Mutations in an antibody Fv modelled against ribosomal protein S15a

The starting design was an antibody Fv set against the 40S ribosomal protein S15a from Pentapetalae. Its heavy CDR-H2 and light CDR-L3 sat on strands and loops of the target, light CDR-L1 lay mainly against helices, and heavy CDR-H3 reached both regions. All structures and outcomes here are a model's predictions, and none was verified by experiment.

Target sequence: MGRRILNEALSAIVNAERRGKSTVHLNPVSSVISSFLHIMKHRGYIKGFQVYDPHRVGRITVELHGRINNCKAITYRQDIKAKDIEAYKSRTLPTRQWGYVVITTPDGVLDHEEAIKRNVGGQVLGYFH

Starting design: VH: QVQLVQSGAEVKKPGASVKVSCKASGYDITEYSMNWMRQAPGQGLEWMGWISAYFRKTKYADKFQGRVTFTLDTSISTAYMELSRLRSDDTAVYYCARFDHGVRVNFDYWGQGTLVTVSS VL: DVVMTQSPLSLPVTLGQPASISCRSSQSLPEVYGYYYLHWYLQKPGQSPQLLIYKASNRYSGVPDRFSGSGSGTDFTLKISRVEAEDVGVYYCMQTLRSIRTFGQGTKLEIK

Predicted starting complex, target first:
């Protein structure tokens, strides 16, 4: 369930970015979406995001600044060992310098740089570049 | 409405084994890891390890490696911890707790605890 | 492995006064996307532990704002601005990196 909701949220972000919007509104809120957005913010791909949880439905407002070429969720199970992350990154991302693969691990949701540094694998959630 | 309900108290003799159950409701146990902790009388919390259907992995704390086994029965949403070759210093309250590996990266829900008493 | 050391181990506090609990790790905890994976739990008498603060400074849902967490690297602090009777219990810090979970020894808070 969380993978499909993540995919829909990331699609909305890409669509808003391509239309030159400065913000996009996401619904519903999830832990997975928030974790993914936090990494995108940390890596400078979004300006920020705010989570509003009125009436238990929840809503996210994402602040964009035109730095996202694509972001996509992996909606099927894709296990990845720490040793295989670099190869997966090379197959998935357009360049070595741009983009991140996002992996959920027993140590939390991490991008490929943090996962490699900690020598931990898990499941691929998606990527952005 | 997440809830973890553990099996009842047990009294065991040294050398025996004990199997504690932890039934989860209000969420899908295949999407979180289940962690086990214990607390001897008057002592602090001690982590024993975790099992995850999500990552298809089990991790045991070094102290318990070789004596503890974690299993899951996902059809009834229940986790089990079995501790073998019991000693008197295994007397403790045993807890299960759900680990959120997403945003919070911690134990957000705990079972009520199961007292295991090991005495001759 | 990382060892988490709490001080004080016993903390008698006058009702309405502030309280402060220290947690020190044997190794510097890494900063992960602006957070430290250091958490605080309260175990009230006769109850299971409950989450108070996650990632060093974030209050869990329903936790009163008189609880606050701070710190970085090796040194972390939980503060209670005005201790209430319901705050009695044992406070634990816990780290969660490297697929291992490590608790401090606990700090018993009592009203005197």
């Amino acid at each position: 369930m969380g993978r499909r909701i993540l995919n829909e949220a990331l699609s909305a972000i890409v669509n808003a970015e391509r239309r030159g919007k400065s913000t996009v509104h996401l619904n519903p809120v999830s832990s997975v979406i928030s974790s993914f957005l936090h990494i995108m913010k940390h890596r400078g791909y979004i300006k920020g995001f705010q989570v509003y949880d009125p009436h238990r439905v929840g809503r996210i407002t994402v602040e964009l600044h035109g730095r996202i070429n694509n972001c996509k969720a992996i909606t099927y199970r894709q296990d990845i060992k720490a040793k295989d992350i670099e190869a997966y990154k090379s197959r998935t991302l357009p360049t070595r310098q741009w983009g991140y693969v996002v992996i959920t691990t027993p140590d939390g949701v991490l991008d490929h740089e943090e996962a490699i540094k900690r020598n931990v694998g898990g499941q691929v959630l998606g990527y952005f570049h | 409405q997440v809830q973890l309900v553990q099996s009842g108290a047990e009294v065991k003799k040294p050398g025996a084994s004990v199997k504690v159950s932890c039934k989860a409701s209000g969420y899908d146990i295949t999407e979180y890891s289940m962690n086990w902790m214990r607390q001897a009388p008057g002592q602090g919390l001690e982590w024993m390890g975790w099992i995850s259907a999500y990552f298809r992995k089990t991790k045991y704390a070094d102290k318990f490696q070789g004596r503890v086994t974690f299993t899951l029965d996902t059809s009834i949403s229940t986790a089990y911890m079995e501790l073998s070759r019991l000693r008197s210093d295994d007397t403790a309250v045993y807890y299960c707790a759900r680990f959120d590996h997403g945003v919070r990266v911690n134990f957000d829900y705990w079972g009520q605890g199961t007292l295991v008493t090991v005495s001759s | 492995d990382v060892v988490m050391t709490q001080s004080p181990l016993s903390l008698p506090v006058t009702l309405g006064q502030p309280a402060s609990i220290s947690c020190r790790s044997s190794q510097s905890l890494p900063e992960v996307y602006g957070y430290y994976y250091l958490h605080w739990y309260l175990q009230k008498p006769g109850q299971s532990p409950q989450l108070l603060i996650y990632k060093a400074s974030n209050r869990y849902s329903g936790v009163p704002d008189r609880f606050s967490g701070s710190g970085s690297g090796t040194d972390f602090t939980l503060k209670i601005s005005r201790v209430e009777a319901e705050d009695v219990g044992v406070y634990y810090c816990m780290q969660t990196l490297r697929s291992i979970r490590t608790f401090g020894q606990g700090t018993k808070l009592e009203i005197k």

Numbering is sequential along each chain and follows no antibody scheme. Binder residues are marked heavy or light, and all others are the target's. At the start, heavy W50 and heavy F55 rested on target P106, light Y33 lay against H38 and its neighbours, and light CDR-L3 hydrogen-bonded to P106 and D107.

1. In the heavy Y54F mutant, the predicted interaction with the target was preserved. Removing the hydroxyl from this CDR-H2 tyrosine cost a hydrogen bond to R3. The ring still lay against T104 and Q123 and now touched M1, while the backbone kept its bonds to R77 and Q123. The hydroxyl therefore seemed dispensable, and the starting design remained the running best.

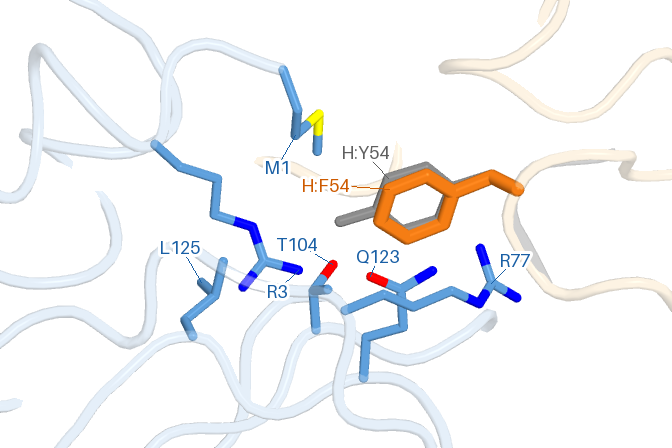
Heavy Y54F is shown near target M1, R3, R77, T104 and Q123, with the old side chain gray, the new one orange and the target's residues blue. The close-ups each come from a single predicted structure, whose polar contacts are dashed; the discussion ignores those that don't recur across predictions.

2. Honestly, the heavy R56D mutant looked like a wash in the model. The CDR-H2 arginine had formed a salt bridge with D79 while pressing against the like-charged R77. Aspartate lost the bridge and only grazed R77. An attraction and a repulsion were removed together and may have cancelled out. The mutation was not kept.

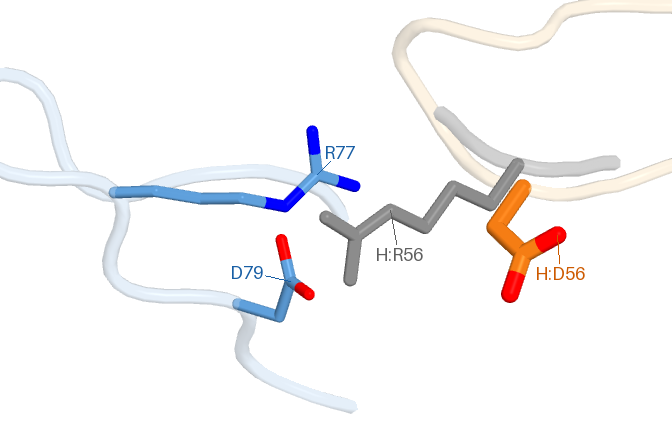
Heavy R56D is shown with target R77 and D79.

3. With heavy D100R in place, the target was predicted to be engaged worse than by the running best. The CDR-H3 aspartate had hardly reached S31, and arginine hydrogen-bonded to it. However, heavy H101 lost its hydrogen bonds to T104 and V109, and heavy V103 lost its backbone bond to S31. The longer, oppositely charged side chain probably unsettled the loop, and the mutation was dropped.

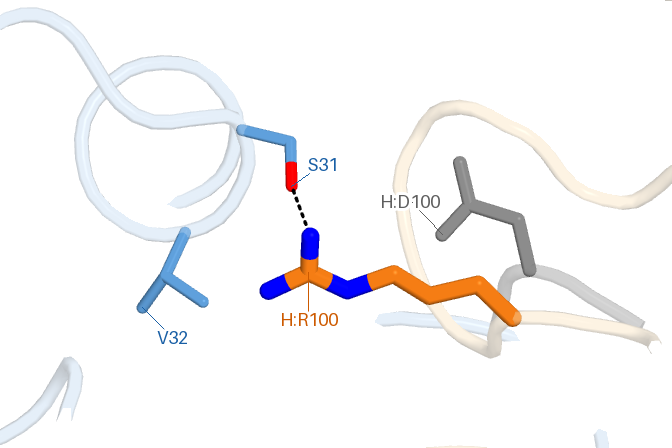
Heavy D100R is shown beside target S31 and V32.

4. The modelled interaction made by the heavy A53L mutant kept the strength of the running best. Alanine and leucine alike only brushed R77, so the extra bulk in CDR-H2 found nothing to settle against. Hydrogen bonds from heavy Y54 to R3 and from the heavy V103 backbone to S35 disappeared at no evident cost. Alanine was retained.

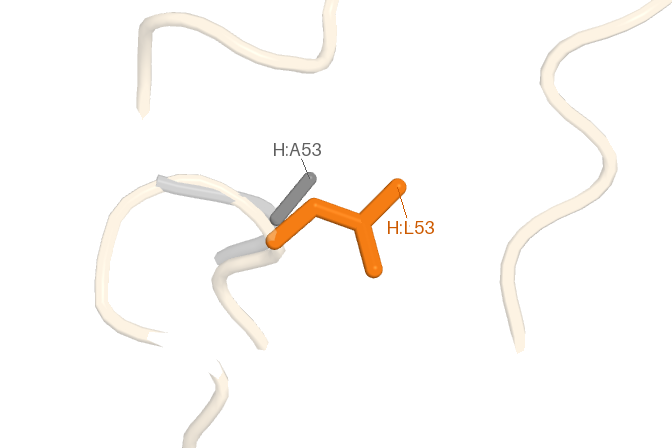
Heavy A53L is shown with no target residue near enough to draw.

5. In the light R98G/S99G mutant, predicted binding was preserved. Both CDR-L3 positions still bonded to D107 through the backbone, which glycine can do without a side chain. The serine's side-chain bond to D107 was lost, as were the backbone bonds from heavy V103 to S31 and S35. These light-chain side chains appeared to contribute little, and the running best stayed as it was.

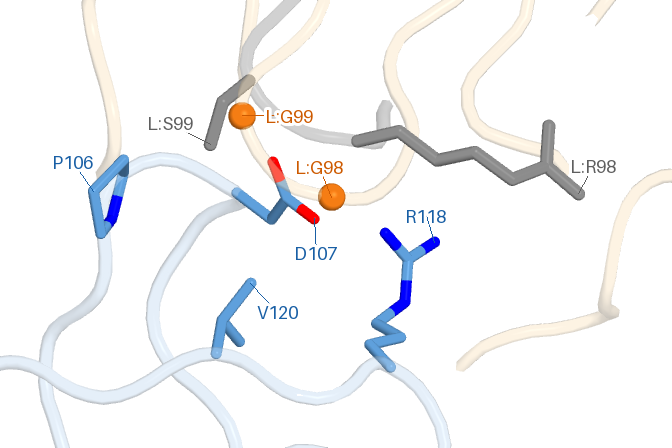
Light R98G/S99G is shown with target P106, D107, R118 and V120.

6. The heavy V103I mutant looked like a wash in the prediction. Valine in CDR-H3 had rested on S31, with backbone hydrogen bonds to S31 and S35. The slightly larger isoleucine exchanged these for packing against S34 on the same helix, apparently an even trade. It was not carried forward.

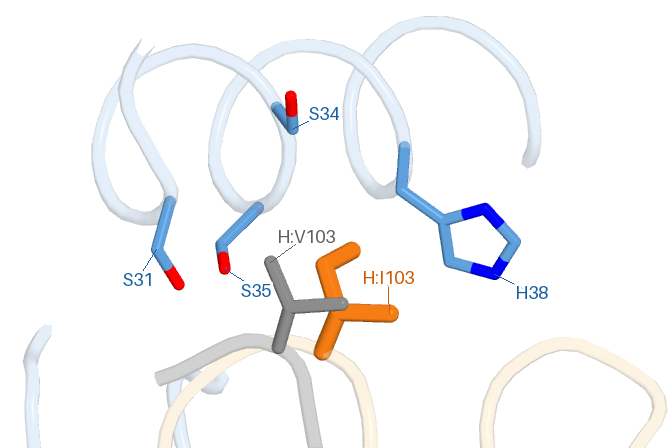
Heavy V103I is shown against target S31, S34, S35 and H38.

7. With heavy F55Y/light Y37D in place, computed engagement of the target was worse than for the running best. In CDR-H2, tyrosine kept the phenylalanine's packing on T104, T105 and P106 and added hydrogen bonds to T104 and the T105 backbone, but lost G122. In CDR-L1, aspartate formed a salt bridge with R118, where tyrosine had only skimmed D107. Some packing appeared elsewhere, but hydrogen bonds were lost from light R98 to D107, light R101 to P106 and heavy V103 to S31. The new polar contacts may not have repaid the cost of shedding water, though neither mutation was tested alone. Both were dropped.

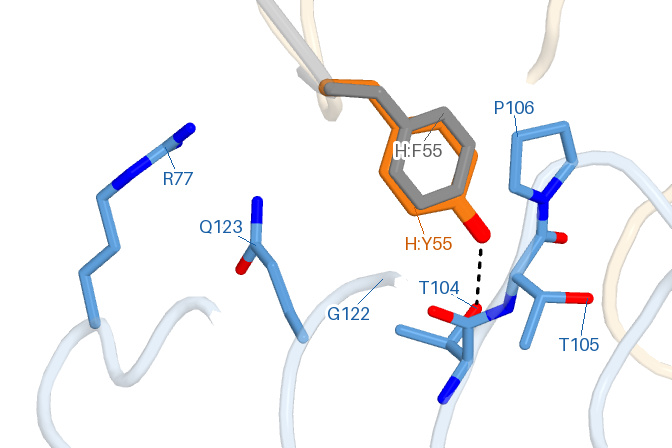
Heavy F55Y is shown among target T104, T105, P106 and G122.

8. The interaction made by the light Y33K/Y35Q mutant lost a great deal of predicted strength against the running best. Light Y33 had nestled among H38, I39, H42, L110, D111 and E114, hydrogen-bonding to D111 and, through its backbone, to H38. Lysine kept only the packing on I39 and H42. Light Y35 had leaned on H38, whereas glutamine made no lasting contact, and heavy V103 also let go of S31. Flexible polar side chains seemed poor substitutes for broad rings on this surface, although the loss could not be divided between the mutations. Neither was kept.

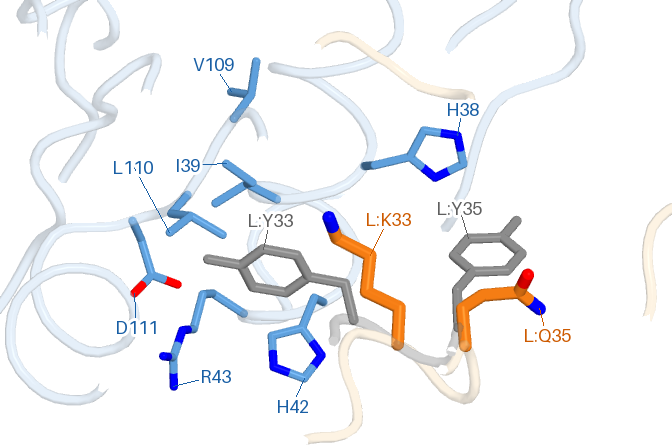
Light Y33K/Y35Q is shown with target H38, I39, H42, L110 and D111.

9. In the heavy V103Y mutant, the modelled interaction with the target was strengthened. Tyrosine kept the backbone hydrogen bonds to S31 and S35 and moved its packing from S31 to S34 and H38. Isoleucine had also reached S34, but without touching H38 or holding those bonds. The ring's advantage may thus have been that it reached further along the helix while the backbone stayed anchored. This mutant became the running best.

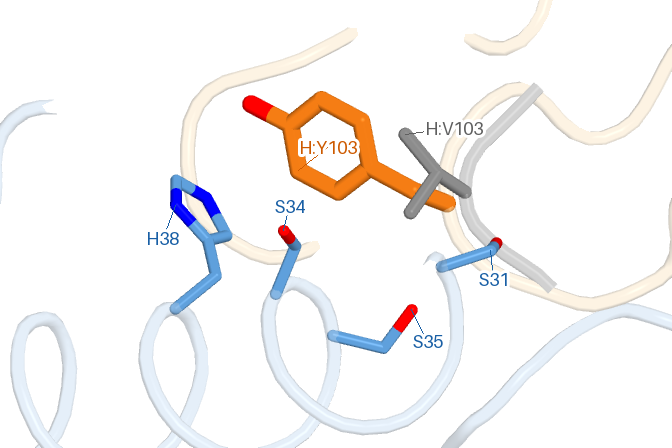
Heavy V103Y is shown against target S31, S34, S35 and H38.

10. Honestly, the heavy Y54N/N106A mutant looked like an improvement in the model. Asparagine gave up the tyrosine's packing on T104 and Q123 and its bond to R3, kept the backbone bonds to R77 and Q123, and added a side-chain hydrogen bond to Q123. A small amide is a natural partner for glutamine, which may explain the gain. Heavy position 106 in CDR-H3 had no stable target contact before or after, but an indirect effect on the loop could not be excluded. Both mutations joined heavy V103Y in the running best.

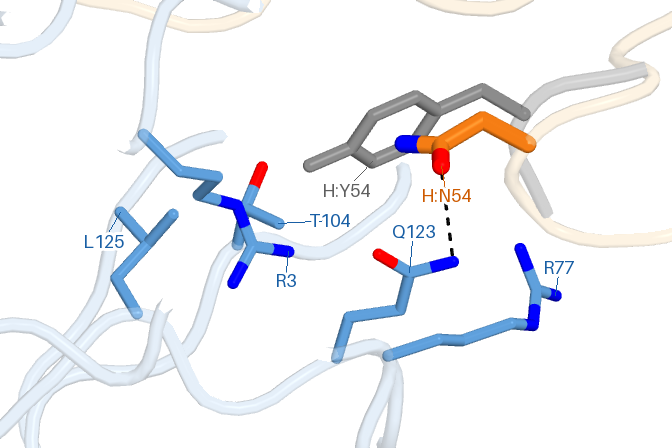
Heavy Y54N is shown with target R3, R77, T104 and Q123.

11. With heavy F55Y/light Y33F in place, the target was predicted to be held less well than by the running best. Heavy Y55 again gained hydrogen bonds to T104 and the T105 backbone and lost contact with G122. Light F33 kept most of the tyrosine's packing and the backbone bond to H38, but lost the bonds to D111 and the packing on H38. Either change could have been responsible. Both mutants containing heavy F55Y had fared worse, which cast suspicion on it without isolating it. The pair was discarded.

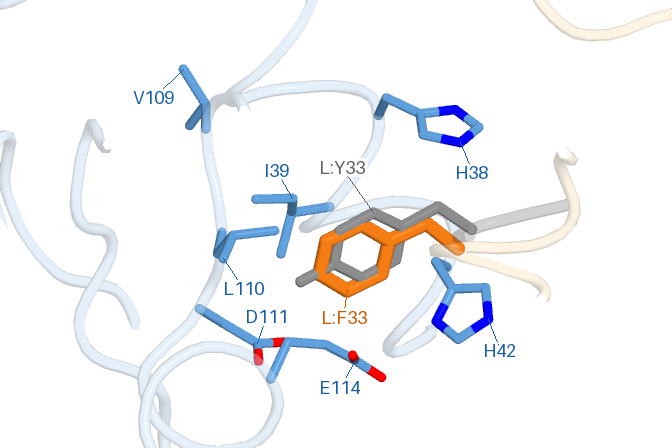
Light Y33F is shown among target H38, I39, H42, L110, D111 and E114.

12. The interaction made by the heavy G102W/R104I mutant gained predicted strength over the running best. Glycine in CDR-H3 had only grazed S31, S35 and V109. Tryptophan packed against M1, V32, T104 and L125, a largely nonpolar patch, and its backbone bonded to S35. Heavy R104 had scarcely met S31, and isoleucine made no lasting contact. The gain came despite heavy D100 and heavy Y103 losing hydrogen bonds to S31 and heavy H101 coming away from P106. Filling the space beside the glycine was a plausible cause, though the mutations were not separated. Both were carried forward.

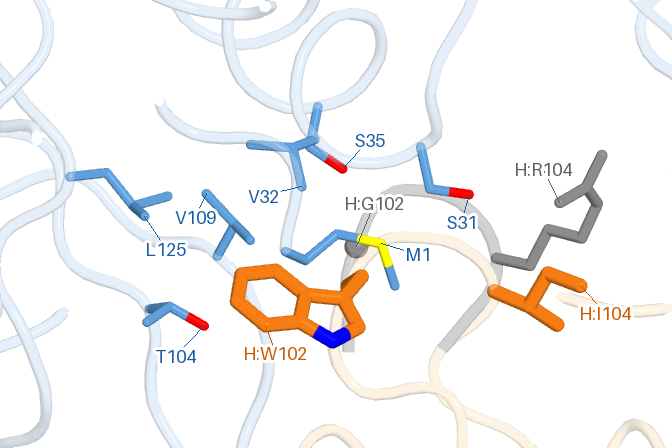
Heavy G102W/R104I is shown with target M1, S31, V32, S35, T104 and L125.

13. In the heavy W102E/Y103F mutant, the computed interaction was preserved. Glutamate kept the packing on V32 and the backbone bond to S35 but gave up M1, T104 and L125. Phenylalanine still lay on S31 and S34, though no longer on S35. This suggested that neither the full bulk of tryptophan nor the tyrosine hydroxyl was essential. The previous gain may have owed more to the V32 and S35 contacts, or to heavy R104I. The running best was unchanged.

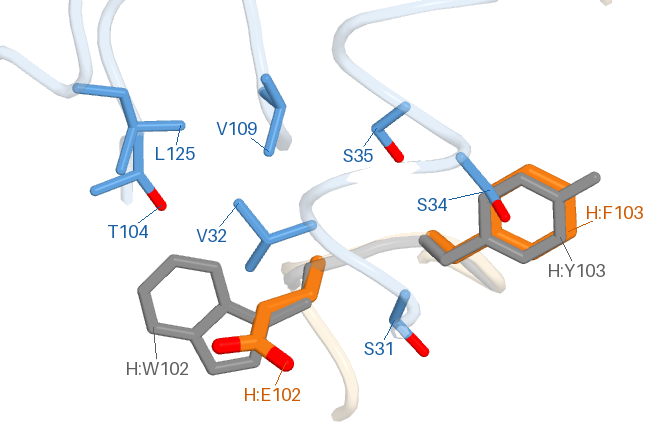
Heavy W102E/Y103F is shown with target S31, V32, S34, S35, T104 and L125.

14. The light Y33G mutant looked like a step backward in the prediction. Glycine retained the backbone hydrogen bond to H38 but lost the bonds to D111 and all of the tyrosine's packing. As a lone mutation, it tied the loss to this position, where the side chain probably mattered for both its surface and its hydroxyl. Tyrosine was retained.

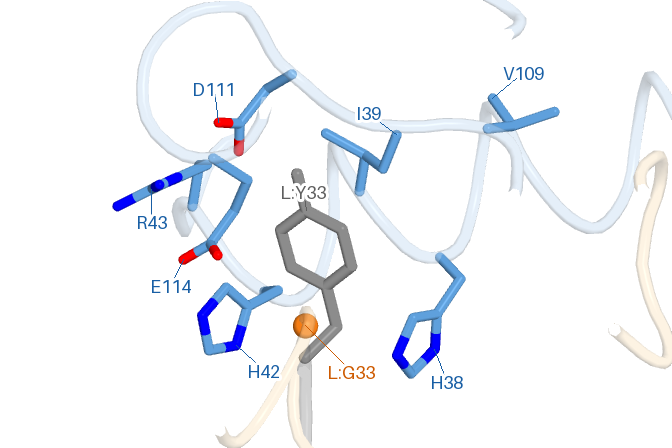
Light Y33G is shown with target H38, I39, H42, D111 and E114.

The best design overall was mutant 12, which carried heavy Y54N/G102W/V103Y/R104I/N106A and an unchanged light chain. It was predicted to bind far better than the starting design, and its interface was modelled with confidence.

Final design: VH: QVQLVQSGAEVKKPGASVKVSCKASGYDITEYSMNWMRQAPGQGLEWMGWISANFRKTKYADKFQGRVTFTLDTSISTAYMELSRLRSDDTAVYYCARFDHWYIVAFDYWGQGTLVTVSS VL: DVVMTQSPLSLPVTLGQPASISCRSSQSLPEVYGYYYLHWYLQKPGQSPQLLIYKASNRYSGVPDRFSGSGSGTDFTLKISRVEAEDVGVYYCMQTLRSIRTFGQGTKLEIK

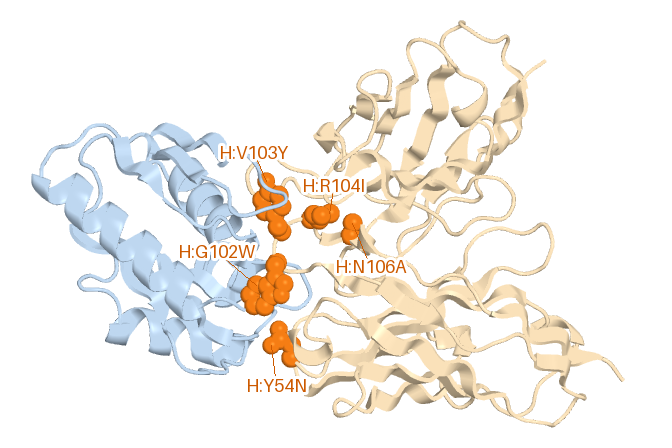
The whole final complex is shown with the target pale blue, the binder pale orange and the side chains that differ from the start as orange spheres.

Taken together, the predictions favored a tyrosine at light 33, lying against target H38, I39, H42, L110 and E114 and bonding to D111, with light Y35 alongside on H38. Around target P106 they favored keeping the nonpolar rings of heavy W50 and heavy F55. In CDR-H3 they favored an aromatic ring at heavy 103 against the helix bearing S34. Less certainly, since the evidence came from paired mutations, they favored a side chain at heavy 102 long enough to reach V32 and a small amide at heavy 54 facing Q123.

Heavy 53, heavy 56, light 98 and light 99 tolerated the substitutions tried, without benefit. The changes to avoid were removing the ring at light 33, placing arginine at heavy 100 and, tentatively, adding a hydroxyl at heavy 55. A new hydrogen bond or salt bridge did not ensure better predicted binding, particularly when contacts elsewhere were lost along with it.